Redesigning a minibinder for peptide deformylase

The starting design is an 81-residue minibinder that lies along an exposed strand of peptide deformylase from Pseudomonadota. No experiments were done, so the structures and all effects on binding described here are model predictions.

Target sequence: MATLEILEHPDPRLRQPSAPVERFDQALCELVDDMIETMHARSAIGLAAPQVDVRQRIVVCCTEPAQAPRVFINPEITGSSLPGYIEESCLSVPGQQGLVRRPTRVSVRAQDTAGERFHCKLENLDAVCLHHEIDHLDGTLFIDRLPFWKRLKIGASRLLRG

Starting binder: PSAREVIAEIVRRILRSADDPEDRGYRPVSITTELRPLGDGRSLLSFEAEYAPLDDDDDDDEPRTERFLVPLRSDGEVIPF

Backbone model:
């Protein structure tokens, strides 16, 4: 297993939509293992494949280190409720954080690495983590969900780093 | 921003909710906080605000709840998603 490089905003590859996974083979399992290793090595609670330059609909989450990582392939949110505000940061947007409104309850349909379909309901940190990672699959970063004035500050900060 | 600044922003939002046009005349009646360990020195700071209608005459209004989640590392920085 190897840690993977994380793409950083404003890299345009972060904005490309990800395609469904159609082959559930050994290469998929190896990529998922590498993503999990990368998530843990970077002390993150989630990671989406486009962050590591793979445009496939693959998400891994681990909000508590004592629990096994969760793998969501081809995830689809089938229901959501109970919006809340989450202070977020992201490996792909270093040095930035902000309060983002997301549902704190989600129902999701997805596949595991063997291609077996499952449904589950997630709450609180698990729900918001998955919702954040699914945004990556659609080319959305958490900064896109921040108020307009915070988005201007992020832009100015990037320009001053020269 | 620091964890202290994030917490202050959340509390200010809760206490000013009655002035928010989208609240439509609600007032905060309680703030519940919880700090839950996630493991490896990480924690989840949660706020739950409960609101009641300002106008007690409207029987159709229901209590409202808002949630705020702040996942923190041991150094007080927000955990990356």
């Amino acid at each position: 297993m190897a840690t993977l490089e994380i793409l950083e905003h404003p890299d345009p590859r972060l904005r490309q939509p990800s395609a469904p996974v159609e082959r559930f083979d050994q290469a998929l399992c190896e990529l998922v293992d590498d993503m999990i290793e990368t998530m843990h090595a970077r002390s993150a609670i989630g990671l989406a494949a486009p962050q590591v330059d793979v445009r496939q609909r693959i998400v891994v989450c681990c909000t508590e280190p004592a629990q096994a990582p969760r793998v969501f392939i081809n995830p689809e949110i089938t229901g959501s409720s109970l919006p809340g505000y989450i202070e977020e940061s992201c490996l792909s947007v270093p040095g930035q954080q902000g309060l983002v409104r997301r549902p704190t309850r989600v129902s999701v349909r997805a596949q595991d690495t063997a291609g077996e379909r499952f449904h589950c309901k997630l709450e609180n940190l698990d729900a918001v983590c998955l919702h954040h990672e699914i945004d990556h699959l659609d080319g959305t970063l958490f900064i896109d969900r921040l108020p307009f004035w915070k988005r201007l500050k992020i832009g100015a900060s990037r320009l001053l780093r020269g | 921003p620091s964890a202290r600044e994030v917490i202050a922003e959340i509390v200010r939002r809760i206490l000013r909710s009655a002035d928010d046009p989208e609240d439509r005349g609600y007032r905060p009646v309680s703030i519940t906080t919880e700090l839950r360990p996630l493991g490896d020195g990480r924690s989840l700071l949660s706020f739950e605000a409960e609101y009641a209608p300002l106008d007690d005459d409207d029987d159709d209004d229901e209590p409202r709840t808002e949630r705020f989640l702040v996942p923190l590392r041991s150094d007080g920085e927000v955990i990356p998603f």

The binder's third strand pairs with the target's, with binder R67 and L69 making backbone hydrogen bonds to target Y85 and E87. Binder L38, L44 and P71 gather around L125 on a target helix. The binder's tail, V78 to F81, runs past target I45 and S89 and ends against the helix bearing target H132. Changes are always to the binder, and each mutant is compared with the incumbent, the best design so far.

1. R42I+L69R is expected to be a much weaker binder. Position 42 only grazes the target with either side chain. Binder L69, however, rests against target I86, N124 and V128, and arginine loses that packing while keeping the backbone hydrogen bonds. A long, charged side chain probably suits this largely nonpolar patch poorly, although the two changes are not tested apart.

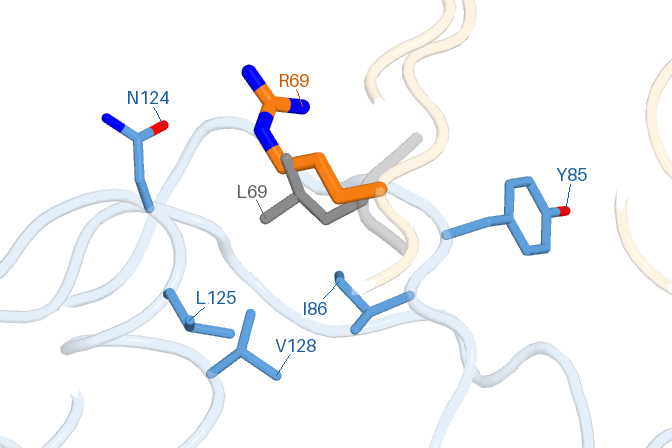
L69R beside target I86, N124 and V128, with the old side chain gray, the new one orange and target residues blue. Throughout, dashed lines are the polar contacts of just the one model drawn; some don't hold up in repeat predictions, and the text doesn't count them.

2. With R13S+V78E, predicted binding is reduced. Serine gives up binder R13's faint contact with target Y85 and L99. In the tail, V78 lies against target E87, E88 and Q97 and hydrogen-bonds through the backbone to S89, whereas glutamate merely rests on S89. Placing a negative charge beside the target's glutamates is a plausible cost.

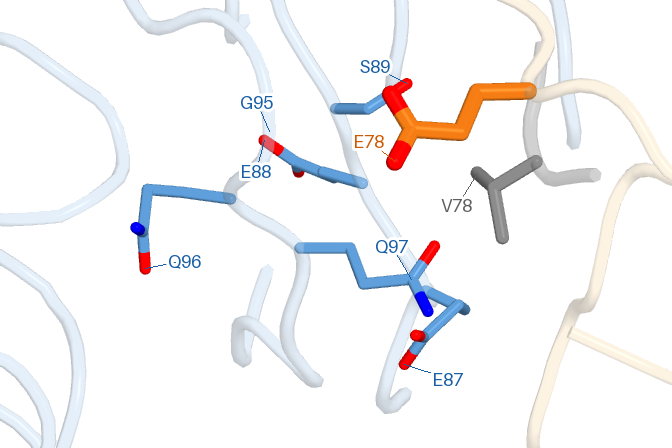
V78E near target E87, E88, S89 and Q97.

3. G39F+L69F sharply reduces predicted binding. Binder F39 gains contact with target P65, but its neighbors L38 and D40 come away from target E64 and P65. F69 keeps the strand pairing and touches target I86, yet loses N124 and V128. Taken with the arginine mutant, this suggests that position 69 needs leucine's shape as well as its nonpolar character.

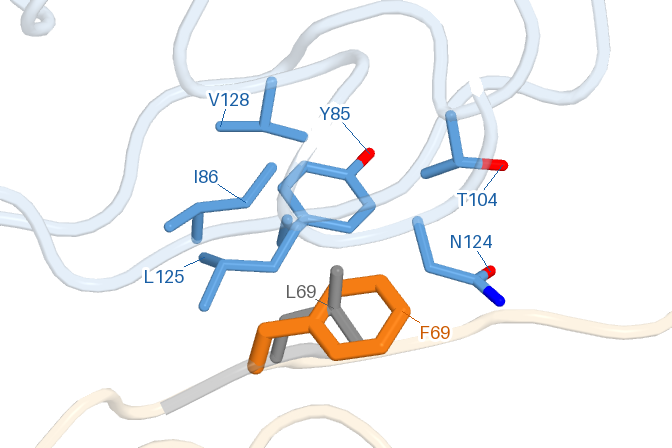
L69F among target I86, N124 and V128.

4. L38A+F68Y is expected to be a weaker binder. Leucine at 38 spans target E64 and L125, while alanine just brushes E64 and P65. Binder L44 also leaves target L125. Tyrosine at 68 lies on target Y85 as phenylalanine does, so the visible damage is the thinner cover around L125.

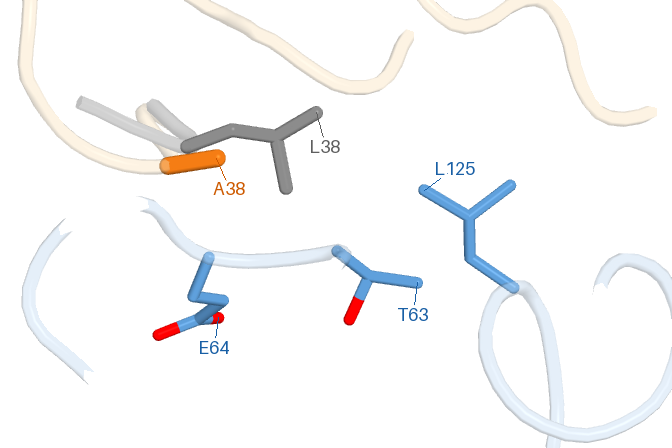
L38A with target T63, E64 and L125.

5. For L44S+F68L, predicted binding is reduced. Serine is small and polar, and hardly reaches target L125, which the leucine packs against. L68 still meets target Y85, though without an aromatic ring. Binder E66 gains a salt bridge to target R101, but this apparently cannot offset the losses, which extend to contacts with target E87 and Q97.

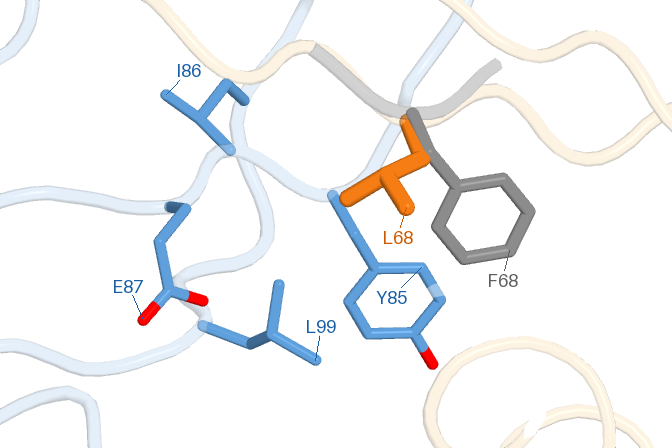
F68L next to target Y85, E87 and L99.

6. V70Y+P71V is expected to bind more weakly. Each new residue keeps its predecessor's partner, target E87 for position 70 and target L125 for position 71. Binder R67 even adds a backbone hydrogen bond to target P83 and a salt bridge to target E123. The contacts do not explain the decline.

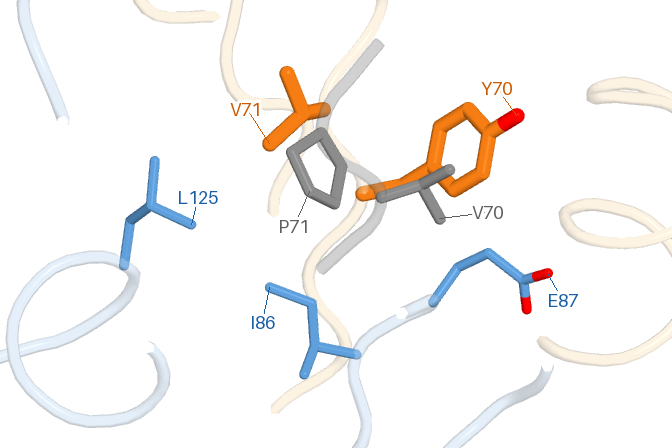
V70Y and P71V with target I86, E87 and L125.

7. P71K+P80V brings a large drop in predicted binding. The model cannot place this mutant reliably, so only the old contacts are informative. Binder P71 sits on target L125, while P80 nestles against target A44, C90 and L91 and makes a backbone hydrogen bond with I45. Replacing both prolines removes backbone restraint and brings a charge toward a nonpolar patch, either of which could matter.

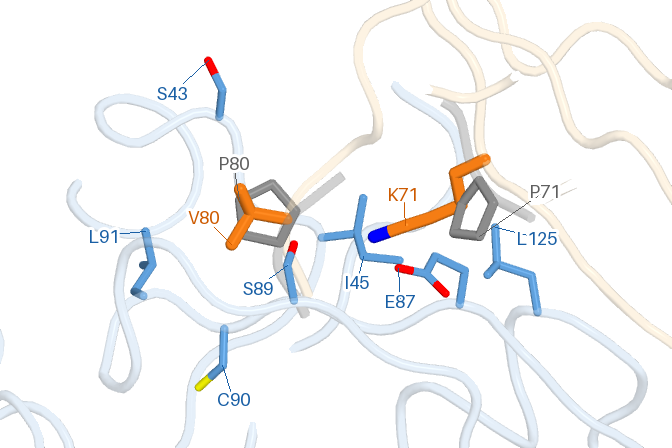
P71K and P80V with target I45, C90, L91 and L125.

8. L38N+G39F is expected to be a far weaker binder. Asparagine touches target P65 in place of leucine's partners, E64 and L125, and F39 only skims target A66. As with alanine at 38, the target's L125 loses a nonpolar neighbor. Replacing glycine may also strain the end of the binder's first strand, and G39F features in the steep decline of mutant 3 too.

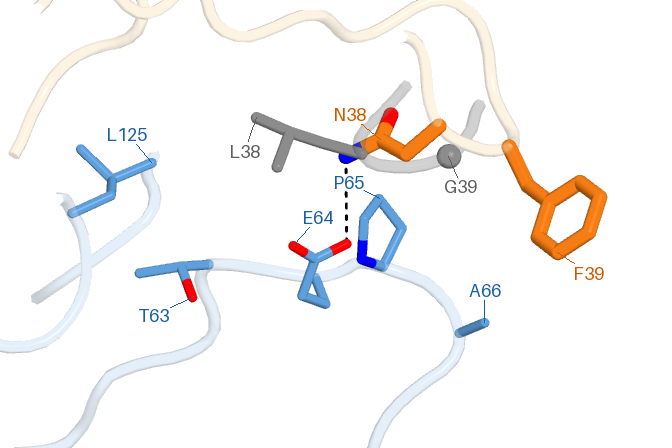
L38N and G39F near target E64, P65, A66 and L125.

9. With E9K+F81Q, predicted binding is improved. Reversing the charge at 9 trades a salt bridge with target K150 for one with target E87. Glutamine at 81 gives up phenylalanine's contacts with target L125, V128 and C129, but stays against I45, I86, E88 and H132 and adds a hydrogen bond to the backbone of S89. That site has polar groups as well as nonpolar ones, which may suit an amide. Binder R13 also settles onto target Y85, and P71 onto target I86. Neither change can be credited alone, and both carry forward in the new incumbent.

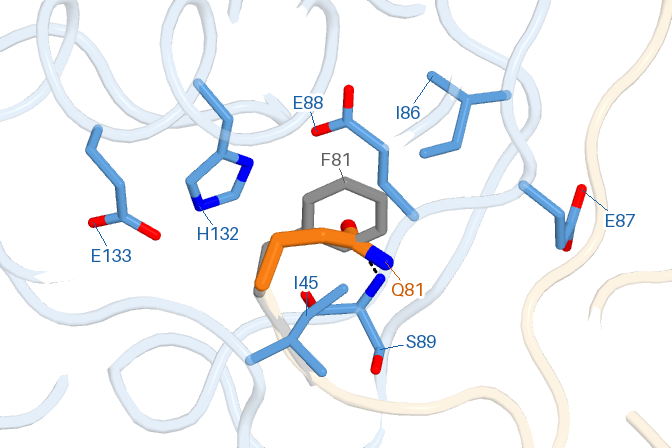
F81Q among target I45, E88, S89 and H132.

10. R42P+E66S leaves predicted binding essentially unchanged. Proline at 42 touches target P65, as the incumbent's arginine does, and serine drops a marginal contact with target Y85. Binder E22 gains a salt bridge to target R101, while D40 leaves target P65. These peripheral positions seem tolerant, and the incumbent stays.

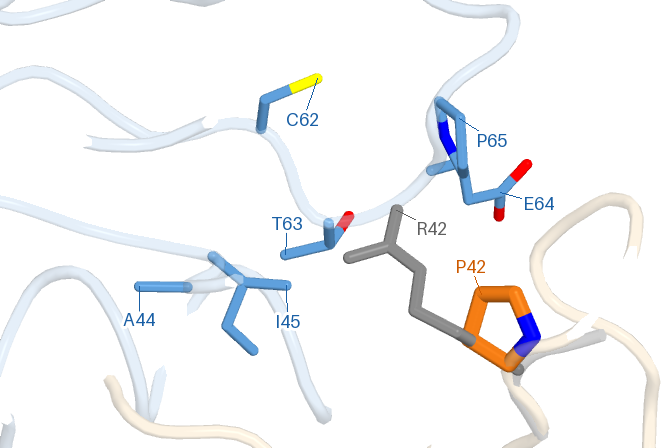
R42P near target T63, E64 and P65.

11. R67L+V70Y is expected to be a weaker binder. In the incumbent, binder R67 hydrogen-bonds to target T104 and N124. Leucine keeps the backbone pairing with target Y85 and touches both residues, but its side chain cannot form those bonds. Y70 reaches target L99 as well as E87, while binder V6 loses target E87. The missing polar bonds may be responsible, though V70Y is also shared with mutant 6.

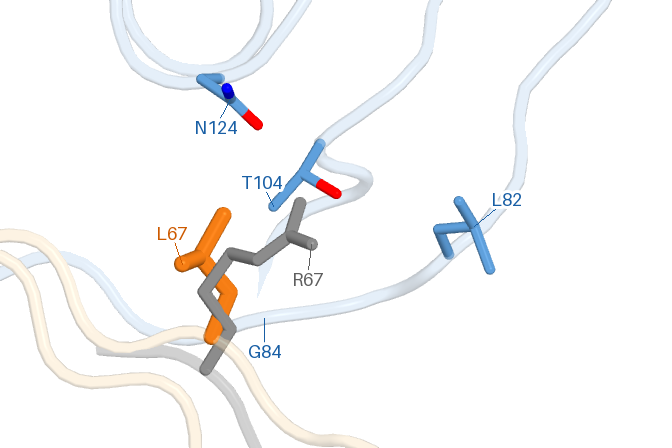
R67L beside target T104 and N124.

12. R36W+F68L reduces predicted binding. Tryptophan forfeits binder R36's salt bridge to target E64 and finds no lasting partner, and binder L38 slips off E64 too. F68 covers both target Y85 and L99 in the incumbent, whereas the smaller leucine reaches only Y85. Both changes remove something, so the cost cannot be divided between them.

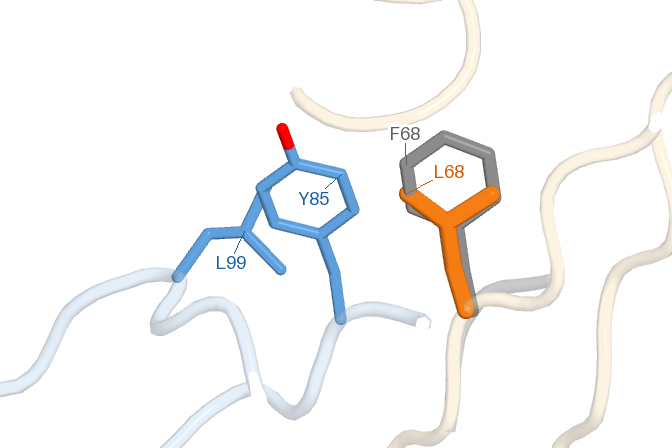
F68L with target Y85 and L99.

13. For G39L+F68Y, predicted binding is reduced. Y68 preserves phenylalanine's contacts with target Y85 and L99. Binder L39 gains target P65 and A66, but L38 loses target E64 and L125, and D40 loses P65. As with phenylalanine at 39, adding a side chain seems to unsettle the neighbors, although a penalty from the tyrosine hydroxyl cannot be excluded.

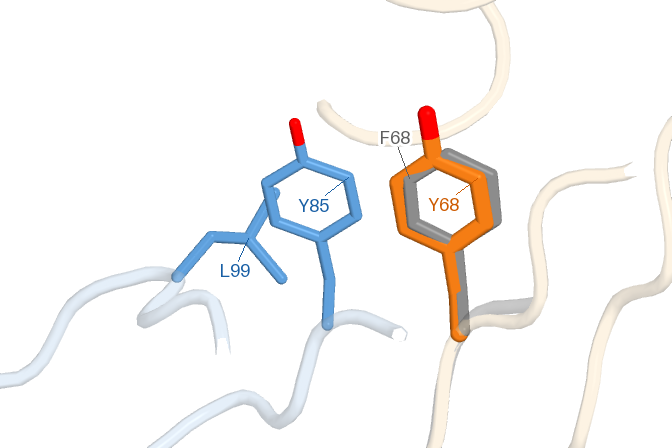
F68Y against target Y85 and L99.

14. L38W+Q81H is expected to be a much weaker binder. Tryptophan retains target L125 and forms hydrogen bonds with target E64 and the backbone of T63. Histidine hydrogen-bonds to target H132, but loses glutamine's contact with I86 and its extra bond to the S89 backbone. Binder I79 also leaves target A44. Bulky rings may fit these sites awkwardly, but the contacts hardly account for so large a drop.

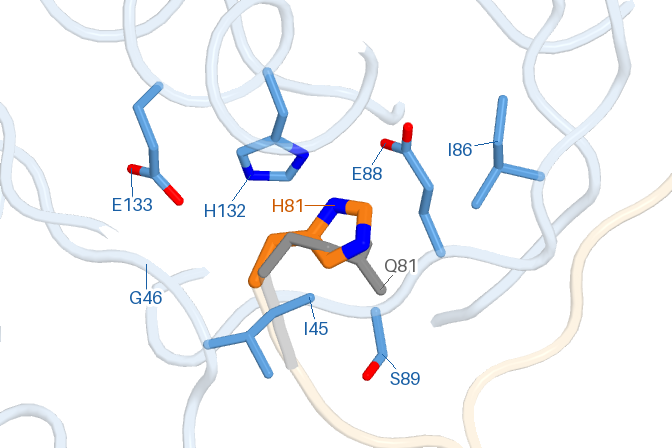
Q81H among target I45, E88, S89 and H132.

15. A18L+D61L is expected to be a stronger binder. Neither original residue holds a contact with the target. Binder L18 now packs against target Y85 and L99, an exposed hydrophobic surface well suited to leucine, while L61 remains unengaged. The binder also shifts: I14 meets target L99, R13 takes over from K9 as the salt-bridge partner of target E87, and P1 and V6 lose their contacts. Better coverage of the hydrophobic surface is a plausible explanation, but D61L could contribute indirectly. Both changes join the incumbent.

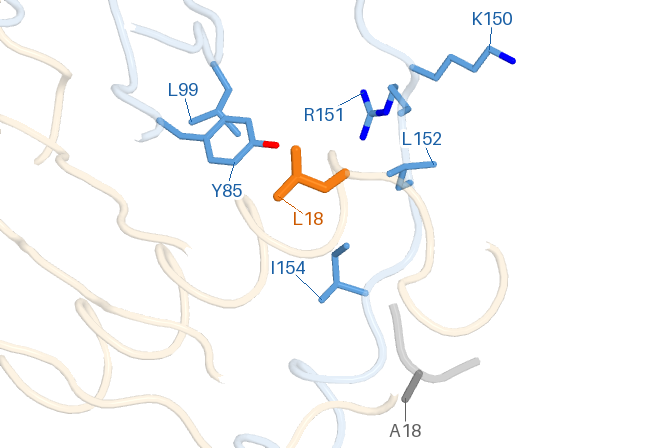
A18L near target Y85 and L99, with the old binder laid onto the new pose.

16. With S17R+E22A, predicted binding is reduced. Binder S17 only brushes target L99, and neither new residue holds a contact. The binder shifts, however, taking I14 off target L99 and L18 off target Y85. K9 again replaces R13 in the salt bridge with target E87. The decline may reflect this reversal of the incumbent's helix placement.

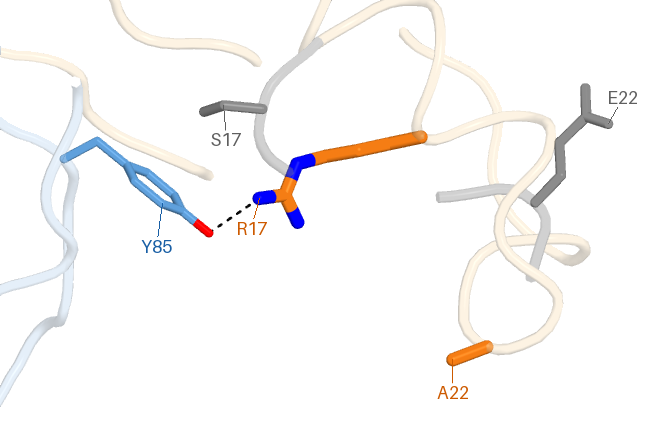
S17R and E22A with target Y85, the old binder laid onto the new pose.

17. S17R+R67Q is expected to be a weaker binder. Glutamine keeps the backbone pairing with target Y85 and hydrogen-bonds to target N124, a bond R67 no longer makes in this incumbent. R17 again finds no partner, and the pose shifts with the same losses at binder R13, I14 and L18. The local gain at 67 apparently does not compensate.

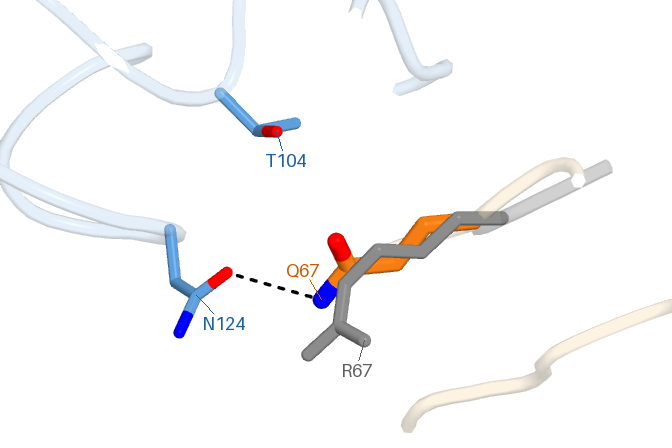
R67Q beside target T104 and N124.

18. S17R+D59P also reduces predicted binding. Position 59 has no lasting target contact with either residue, and R17 has none either. Once more the binder moves, and R13, I14 and L18 lose their respective holds on target E87, L99 and Y85. The same shift with different partner changes points toward arginine at 17, although it is never tested alone.

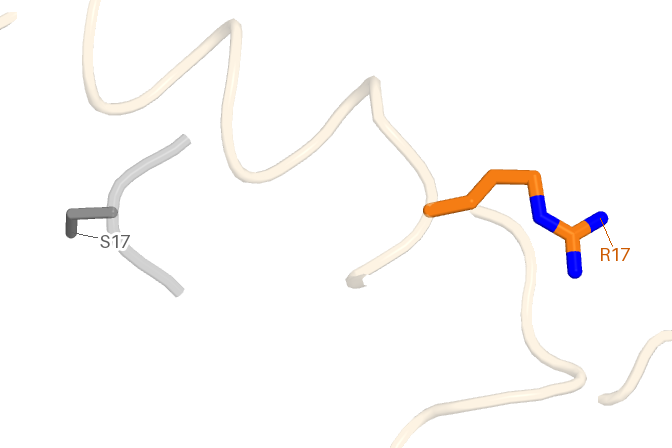
S17R, with the old binder laid onto the new pose and no target residue close enough to be drawn.

The best design overall is mutant 15, which carries E9K+A18L+D61L+F81Q. It is expected to be a stronger binder than the starting design, and the model is confident in its interface.

Final binder: PSAREVIAKIVRRILRSLDDPEDRGYRPVSITTELRPLGDGRSLLSFEAEYAPLDDDDDDLEPRTERFLVPLRSDGEVIPQ

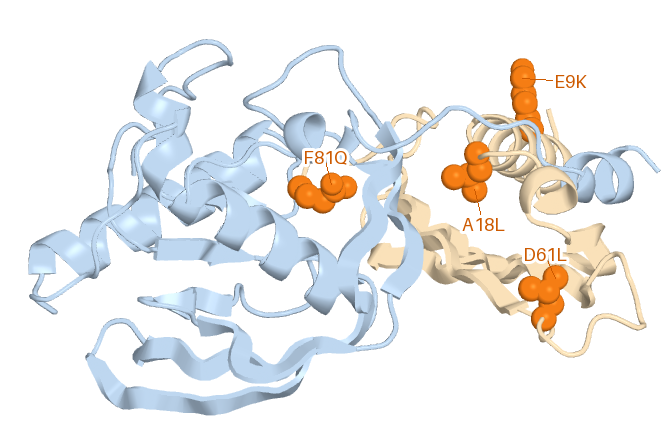
The final complex, with the target pale blue, the binder pale orange and side chains that differ from the start as orange spheres.

What does this target want from a binder? Because the changes come in pairs, preferences at single positions are inferences. The predictions favor a strand paired with target Y85 and E87, with leucine at binder position 69 against target I86, N124 and V128. They favor nonpolar cover on both sides of that strand: binder L38, L44 and P71 around target L125, and binder I14, L18 and F68 over the surface formed by target Y85 and L99.

At the edges, the favored designs offer positive charges to target glutamates, with binder R36 meeting E64 and K9 or R13 meeting E87. In the tail, they keep V78 and P80, and end in a glutamine that hydrogen-bonds to the backbone of target S89.

The predictions argue against charged or aromatic residues at binder position 69, small or polar replacements for L38 and L44, and glutamate at 78. They also disfavor tryptophan at 38 combined with histidine at 81, bulky side chains in place of G39, arginine at 17, and removing the prolines at 71 and 80 together.